# Reading an antibody interface on a MoaD/ThiS family protein

A phenylalanine stands out near the end of the target chain, between a pair of prolines and a short tail that finishes in two glycines. The target is a MoaD/ThiS family protein from a Bacteroidota bacterium, possibly a single domain of it, and the binder is an antibody Fv. All structures and binding outcomes here are computed, not measured.

Target sequence: MSIQVKLFGPLVDAAGKAEIKIKDIEDTFSLKQEILCQYPAMKDFIFLISVNRKIVKENSTLKSGDEIALLPPFAGG

Starting heavy and light chains: VH: EVKLVESGGGLVQPGGSLRLSCATSGFTFSDYSMAWVRQPPGKALEWLAFIHKKPNVRTTDYSASVKGRFTISRDNSQSILYLQMNTLRAEDSATYYCARIDDDYIPMDYWGQGTLVTVSA VL: QVLMTQTPLSLPVSLGDQASISCRSSQSLDKFFEEALLEWYLQKPGQSPKLLIYKVSNRFSGVPDRFSGSGSGTDFTLKISRVEAEDLGVYYCFQGELFPPTFGGGTKLEIK

Numbering runs sequentially along each chain, not by an antibody scheme. The starting antibody, which has no reliable predicted pose, serves as the current lead until a design improves on it.

## Design 1

Problem: What does light K31L/G96R, in CDR-L1 and CDR-L3, do for the starting antibody?

Solution: The pair is predicted to be helpful, and this design becomes the current lead. A defined pose appears, with light L31 making a backbone hydrogen bond to target R53. Light R96 rests against target F74 and A75 and pairs backbone to backbone with target G76. Arginine's long stem offers packing surface that glycine lacks, and removing lysine may ease repulsion near target R53, but neither change is isolated.

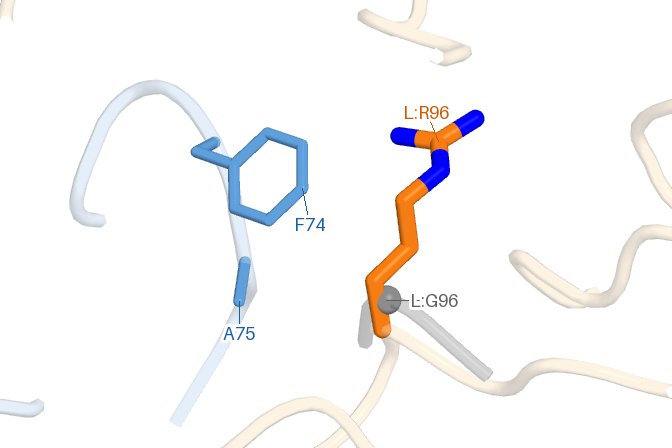
Light G96R is overlaid beside target F74 and A75, with the old side chain gray, the new one orange and target residues blue. The close-ups each come from a single predicted structure, whose polar contacts are dashed; the discussion ignores those that don't recur across predictions.

## Design 2

Problem: How does the current lead take light F33A/L98P?

Solution: These changes are predicted to be very harmful. No dependable pose remains. Light F33 covers target I55 and L71, a hydrophobic patch that alanine is probably too short to fill. Light L98 only grazes target G77, though proline could distort CDR-L3.

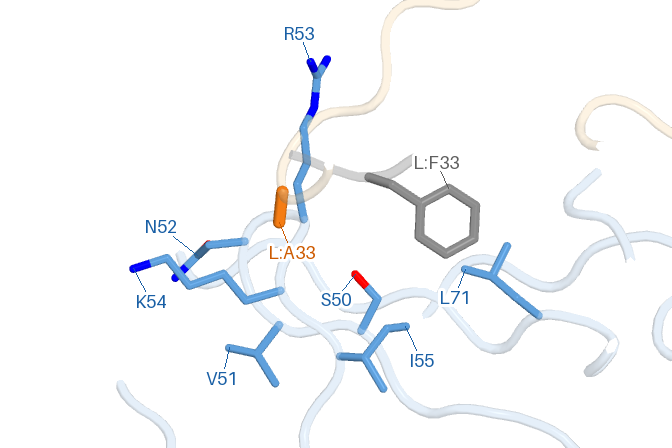
Light F33A is overlaid near target R53, I55 and L71.

## Design 3

Problem: What follows from placing prolines in CDR-L1 with light E34P/A36P?

Solution: The prolines are predicted to be harmful, and the pose becomes uncertain. Light E34 forms a salt bridge with target K54 and a backbone hydrogen bond with target R53. Proline has neither a charge nor a backbone NH. Light A36 makes no lasting contact, so any effect there is presumably on loop shape.

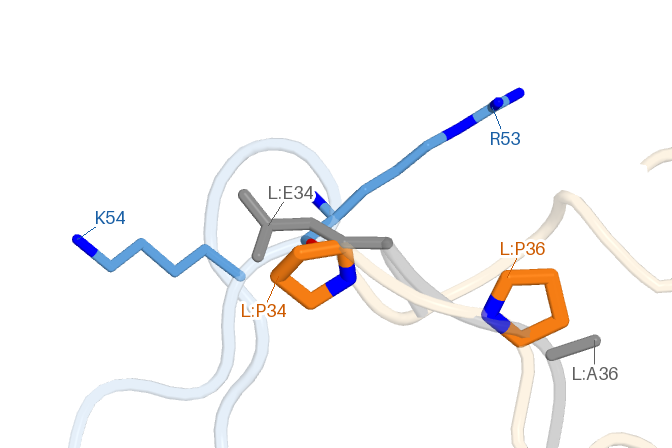
Light E34P/A36P appears with target R53 and K54.

## Design 4

Problem: Light F32A/E34K removes a ring and reverses a charge. How does it fare?

Solution: It is predicted to be severely harmful, leaving the antibody without a settled position. Light F32 lies against target F8, L71, G76 and G77, a span too wide for alanine. A lysine at light 34 would also face target K54 with a like charge. Either change could be responsible.

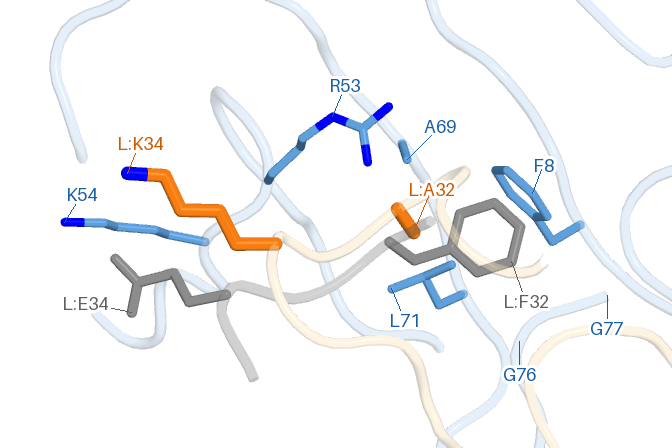
Light F32A/E34K is shown with target F8, R53, K54 and L71.

## Design 5

Problem: What is the effect of light E34N/E97P?

Solution: The combination is predicted to be strongly harmful, with no trustworthy pose. Asparagine cannot keep the salt bridge from light E34 to target K54. Light E97 hydrogen-bonds through its backbone to target G76 and G77, an arrangement that proline's rigid ring may disrupt.

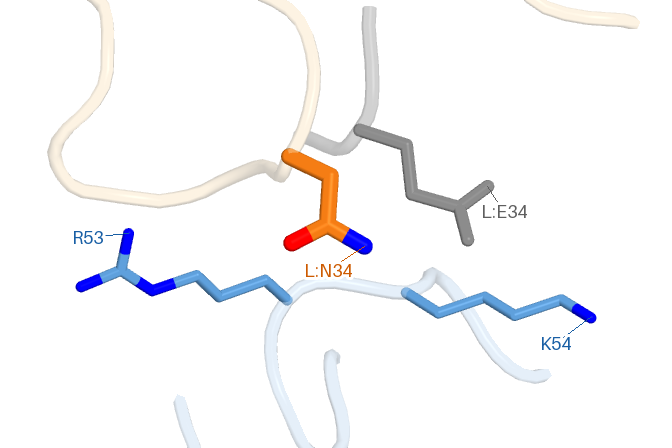
Light E34N sits beside target R53 and K54.

## Design 6

Problem: How do the new charges of heavy T59R and light F32D affect the current lead?

Solution: Together they are predicted to be very harmful. The pose is no longer clear. Heavy T59, in CDR-H2, touches target I46 and P73 and hydrogen-bonds to the backbone of the former, so arginine may crowd it. Aspartate at light 32 would put a charge against nonpolar target F8 and L71.

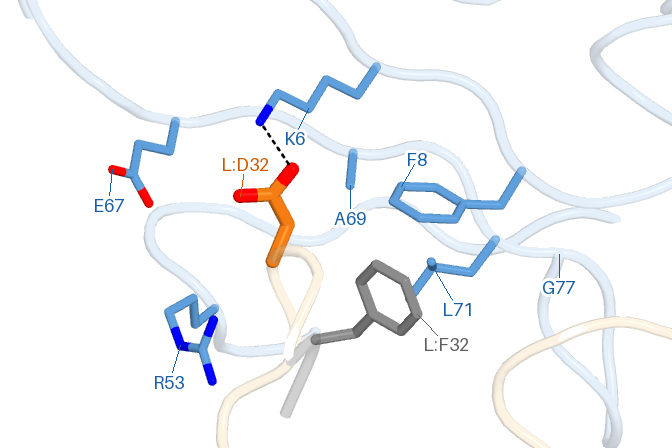
Light F32D is drawn among target F8, A69, L71 and G77.

## Design 7

Problem: Light L31F/R96K keeps one position hydrophobic and the other positive. What happens?

Solution: The exchange is predicted to be highly harmful, and no convincing pose emerges. Lysine lacks the flat guanidinium group of light R96, which may matter beside target F74 and A75. Light L31 meets target R53 through a backbone hydrogen bond, which says little about how a ring would fit.

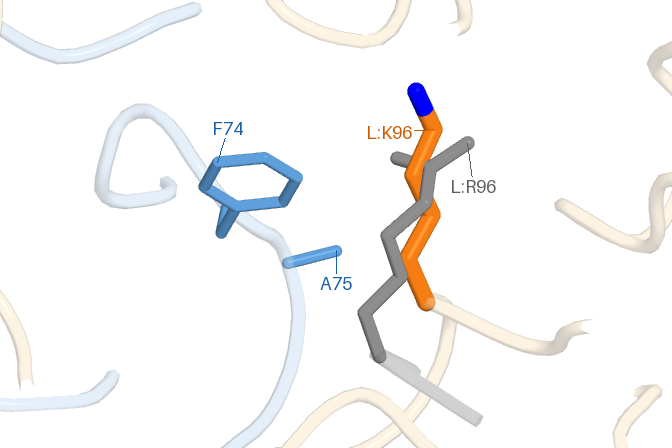
Light R96K is seen next to target F74 and A75.

## Design 8

Problem: Where does light F32M/E97H leave the interface?

Solution: These changes are predicted to be very harmful and leave the pose unresolved. Methionine is hydrophobic but lacks the flat face that light F32 presents to target F8 and L71. Histidine could in principle keep the backbone bonds from light 97 to target G76 and G77, so those contacts alone do not explain the result.

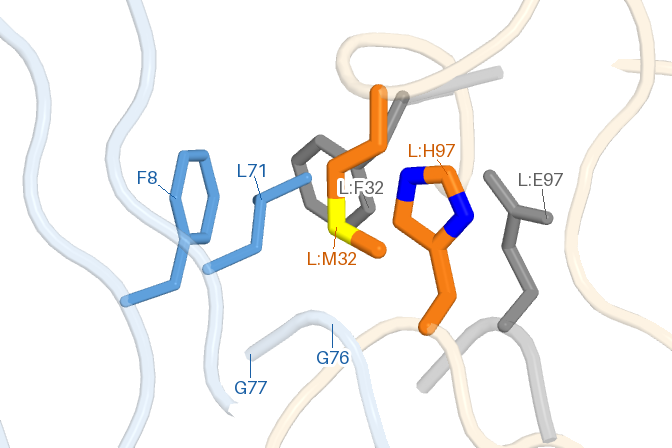
Light F32M/E97H is pictured with target F8, L71, G76 and G77.

## Design 9

Problem: What comes of combining heavy D104T, in CDR-H3, with light F32V?

Solution: The pairing is predicted to be strongly harmful. Again the pose is unreliable. Heavy D104 has no stable contact in the current lead, so suspicion falls on light 32, where a short, branched valine probably cannot reach both target F8 and the tail glycines.

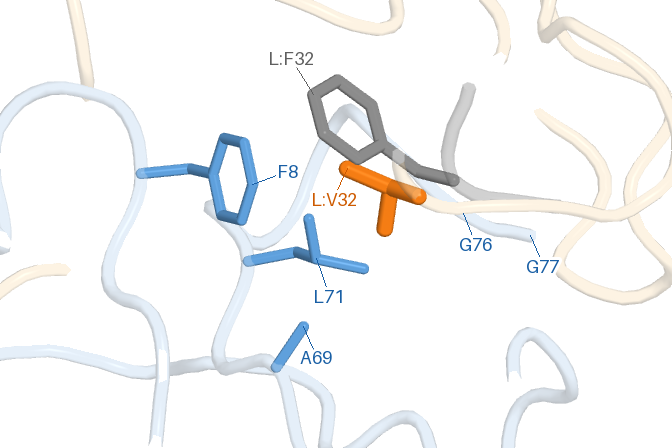
Light F32V is shown near target F8, L71, G76 and G77.

## Design 10

Problem: How does heavy T59N with light E97D compare with the current lead?

Solution: This pair is predicted to be helpful, and the design takes over as the current lead. Light D97 keeps the negative charge and the backbone bonds to target G76 and G77. Heavy N59 only brushes target I46, giving up threonine's hydrogen bond and packing. Elsewhere, heavy Y105 gains contact with target L48, while heavy M108 leaves target F74. A small repositioning may account for the improvement, though the contacts do not settle it.

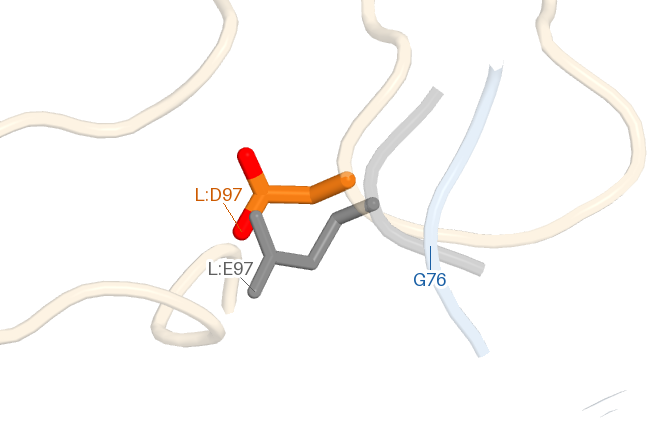
Light E97D lies beside target G76.

## Design 11

Problem: What do heavy N56F/Y105D, in CDR-H2 and CDR-H3, bring?

Solution: They are predicted to be severely harmful, with no stable pose left. Heavy Y105 packs against target L48, I55 and P72 through A75, and hydrogen-bonds to the backbone of target P72 and P73. A small, charged aspartate seems a poor match for that nonpolar surface. Heavy N56 has no persistent contact to lose.

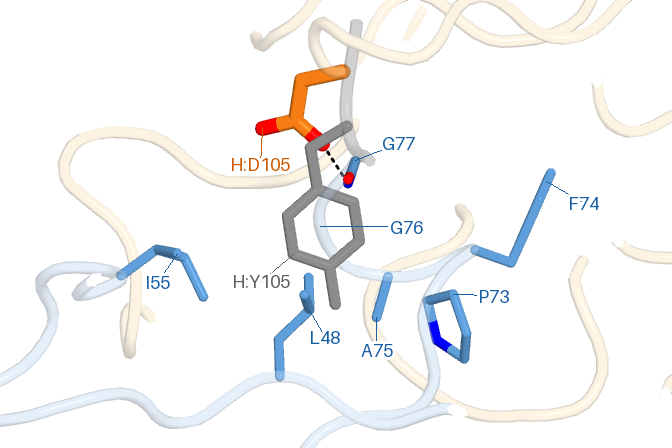
Heavy Y105D is drawn with target L48, I55, P73 and F74.

## Design 12

Problem: What results from heavy K54S/I106F, which shrinks a CDR-H2 residue and enlarges one in CDR-H3?

Solution: The changes are predicted to be helpful, making this design the current lead. Heavy 54 just skims target I46 as either lysine or serine, and heavy 106 has no regular target contact before or after. The contacts do not explain the gain, although an effect on loop shape is possible.

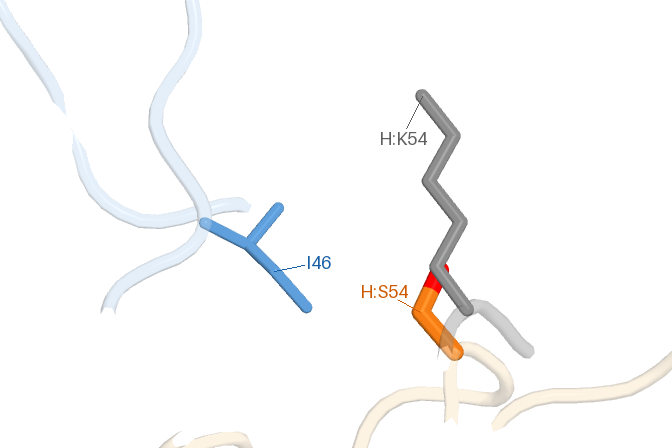
Heavy K54S appears near target I46.

## Design 13

Problem: Heavy D104Y/Y105G effectively moves a tyrosine one place along CDR-H3. How does that turn out?

Solution: The move is predicted to be very harmful. Heavy D104 now packs against target L48 and P73, whereas the new tyrosine meets target L48 and K57. Heavy G105 loses all of its predecessor's contacts, and light F99 loses a backbone bond to target G77. Light E34 regains its salt bridge to target K54, but the ring's exact place seems to matter more.

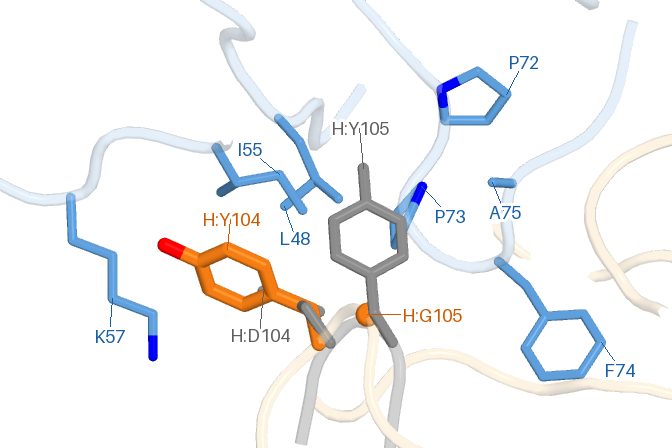
Heavy D104Y/Y105G is shown with target L48, K57, P73 and F74.

## Design 14

Problem: What happens when heavy D104E and light L31V each alter a side chain by one carbon?

Solution: The result is predicted to be highly harmful. Heavy E104 leaves target L48 and P73 and merely grazes target K57. Neighbouring heavy Y105 loses target L48 and P72, although heavy M108 returns to target F74. Light 31 makes only glancing contact with target R53 either way, suggesting that the longer acid unsettles CDR-H3.

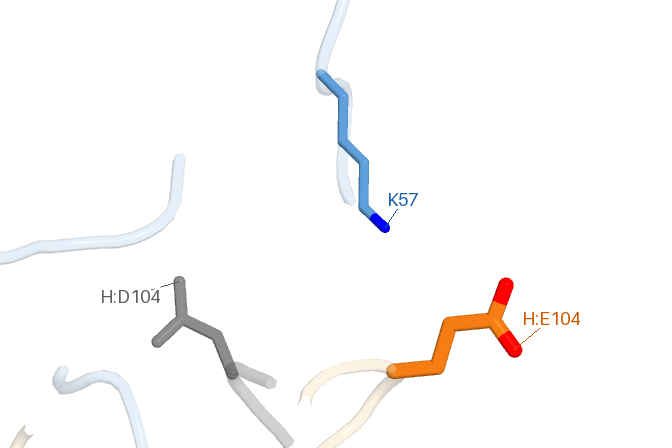
Heavy D104E is overlaid beside target K57.

## Design 15

Problem: How does CDR-L1 respond to light F32L/F33Y?

Solution: This pair is predicted to be strongly harmful. Light L32 still reaches target F8, L71 and G76, but loses target A69, G77 and a backbone hydrogen bond to target S50. Light Y33 keeps target I55 and L71 and adds a backbone bond to target R53, while losing target G76. Heavy Y105 also loses its bonds to target P72 and P73, suggesting a shift across the interface.

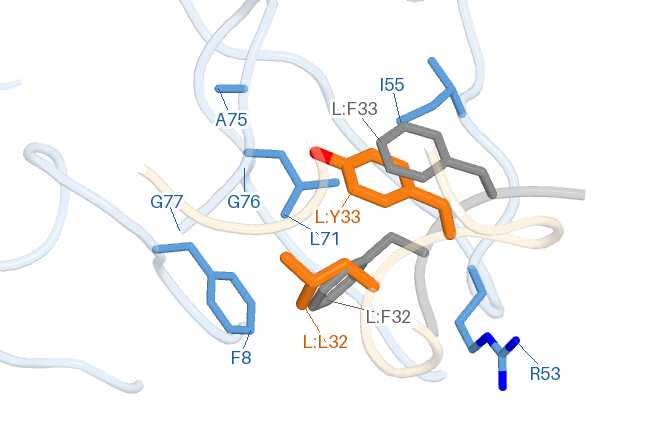
Light F32L/F33Y is pictured among target F8, R53, I55 and L71.

## Design 16

Problem: What is the outcome of heavy N59D/I101L, which roughly preserves both side-chain sizes?

Solution: It is predicted to be very harmful. Local contacts do not show why, since heavy 59 still brushes target I46 and heavy 101 still meets target F74. Farther away, heavy Y105 stops packing against target P72, and light F32 loses target S50 and A69. The new charge or altered branching may nudge the whole antibody.

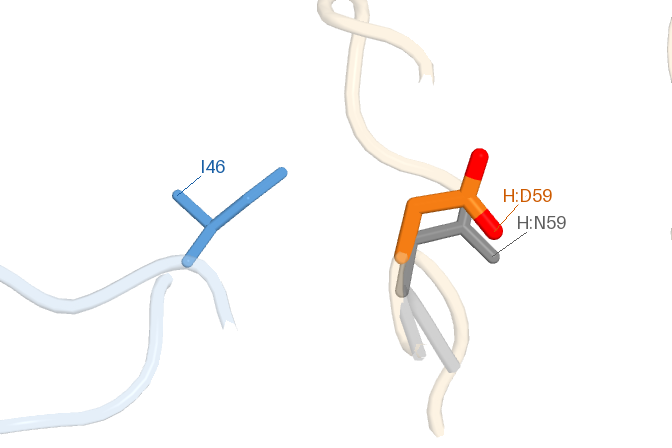
Heavy N59D is seen beside target I46.

## Design 17

Problem: What does heavy Y105S with light L98F do?

Solution: These changes are predicted to be severely harmful. Serine keeps a hydroxyl but none of heavy Y105's contacts, and light F98, like leucine, scarcely reaches target G77. Heavy R58 also loses target D44 and F45. Heavy D104 leaves target L48 and gains a salt bridge to target K57, which apparently cannot offset the missing ring.

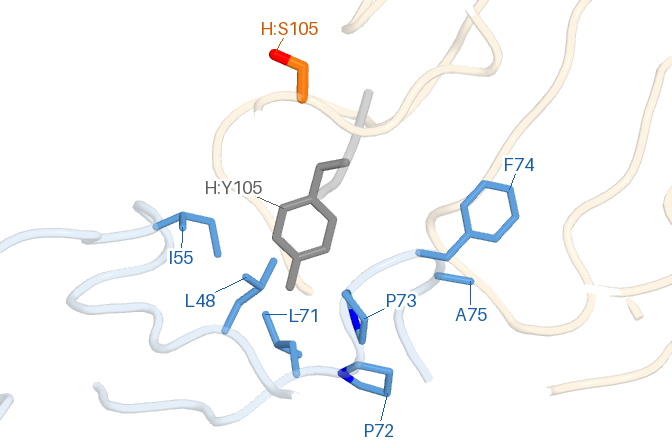
Heavy Y105S is drawn with target L48, I55, P72, P73 and F74.

## What this target wants

The best overall is design 12, which carries heavy K54S/T59N/I106F and light K31L/G96R/E97D. It is predicted to bind far better than the start, with a well-defined modelled interface.

Final heavy and light chains: VH: EVKLVESGGGLVQPGGSLRLSCATSGFTFSDYSMAWVRQPPGKALEWLAFIHKSPNVRNTDYSASVKGRFTISRDNSQSILYLQMNTLRAEDSATYYCARIDDDYFPMDYWGQGTLVTVSA VL: QVLMTQTPLSLPVSLGDQASISCRSSQSLDLFFEEALLEWYLQKPGQSPKLLIYKVSNRFSGVPDRFSGSGSGTDFTLKISRVEAEDLGVYYCFQRDLFPPTFGGGTKLEIK

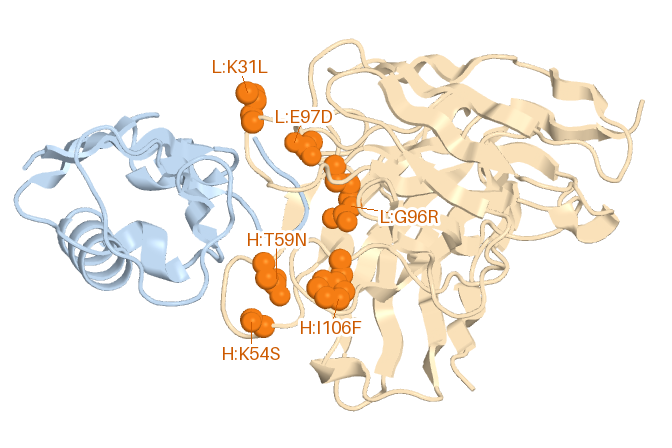
The whole final complex shows the target in pale blue, the binder in pale orange and side chains that differ from the start as orange spheres.

The predictions favor enclosing target F74 with heavy W47, F50, I101 and Y105 and light F94, R96 and P101. Beyond it, the target's terminal glycines pair with the backbone of light R96, D97 and F99.

They also favor aromatic side chains on the neighbouring nonpolar surface: tyrosine at heavy 105 for target L48, I55 and the prolines, phenylalanine at light 32 for target F8 and L71, and phenylalanine at light 33 for target I55 and L71. Every design that replaces one of these fares much worse, though always alongside a second change.

At the edges, the models prefer acids near the target's lysines, with light E34 by target K54 and heavy D103 bridging to target K57. Short aspartates suit heavy 104 and light 97, and a small, neutral, polar residue suits heavy 59. The predictions argue against prolines at the tested CDR-L1 and CDR-L3 positions, charges in place of the aromatic rings, and trading broad packing for a salt bridge.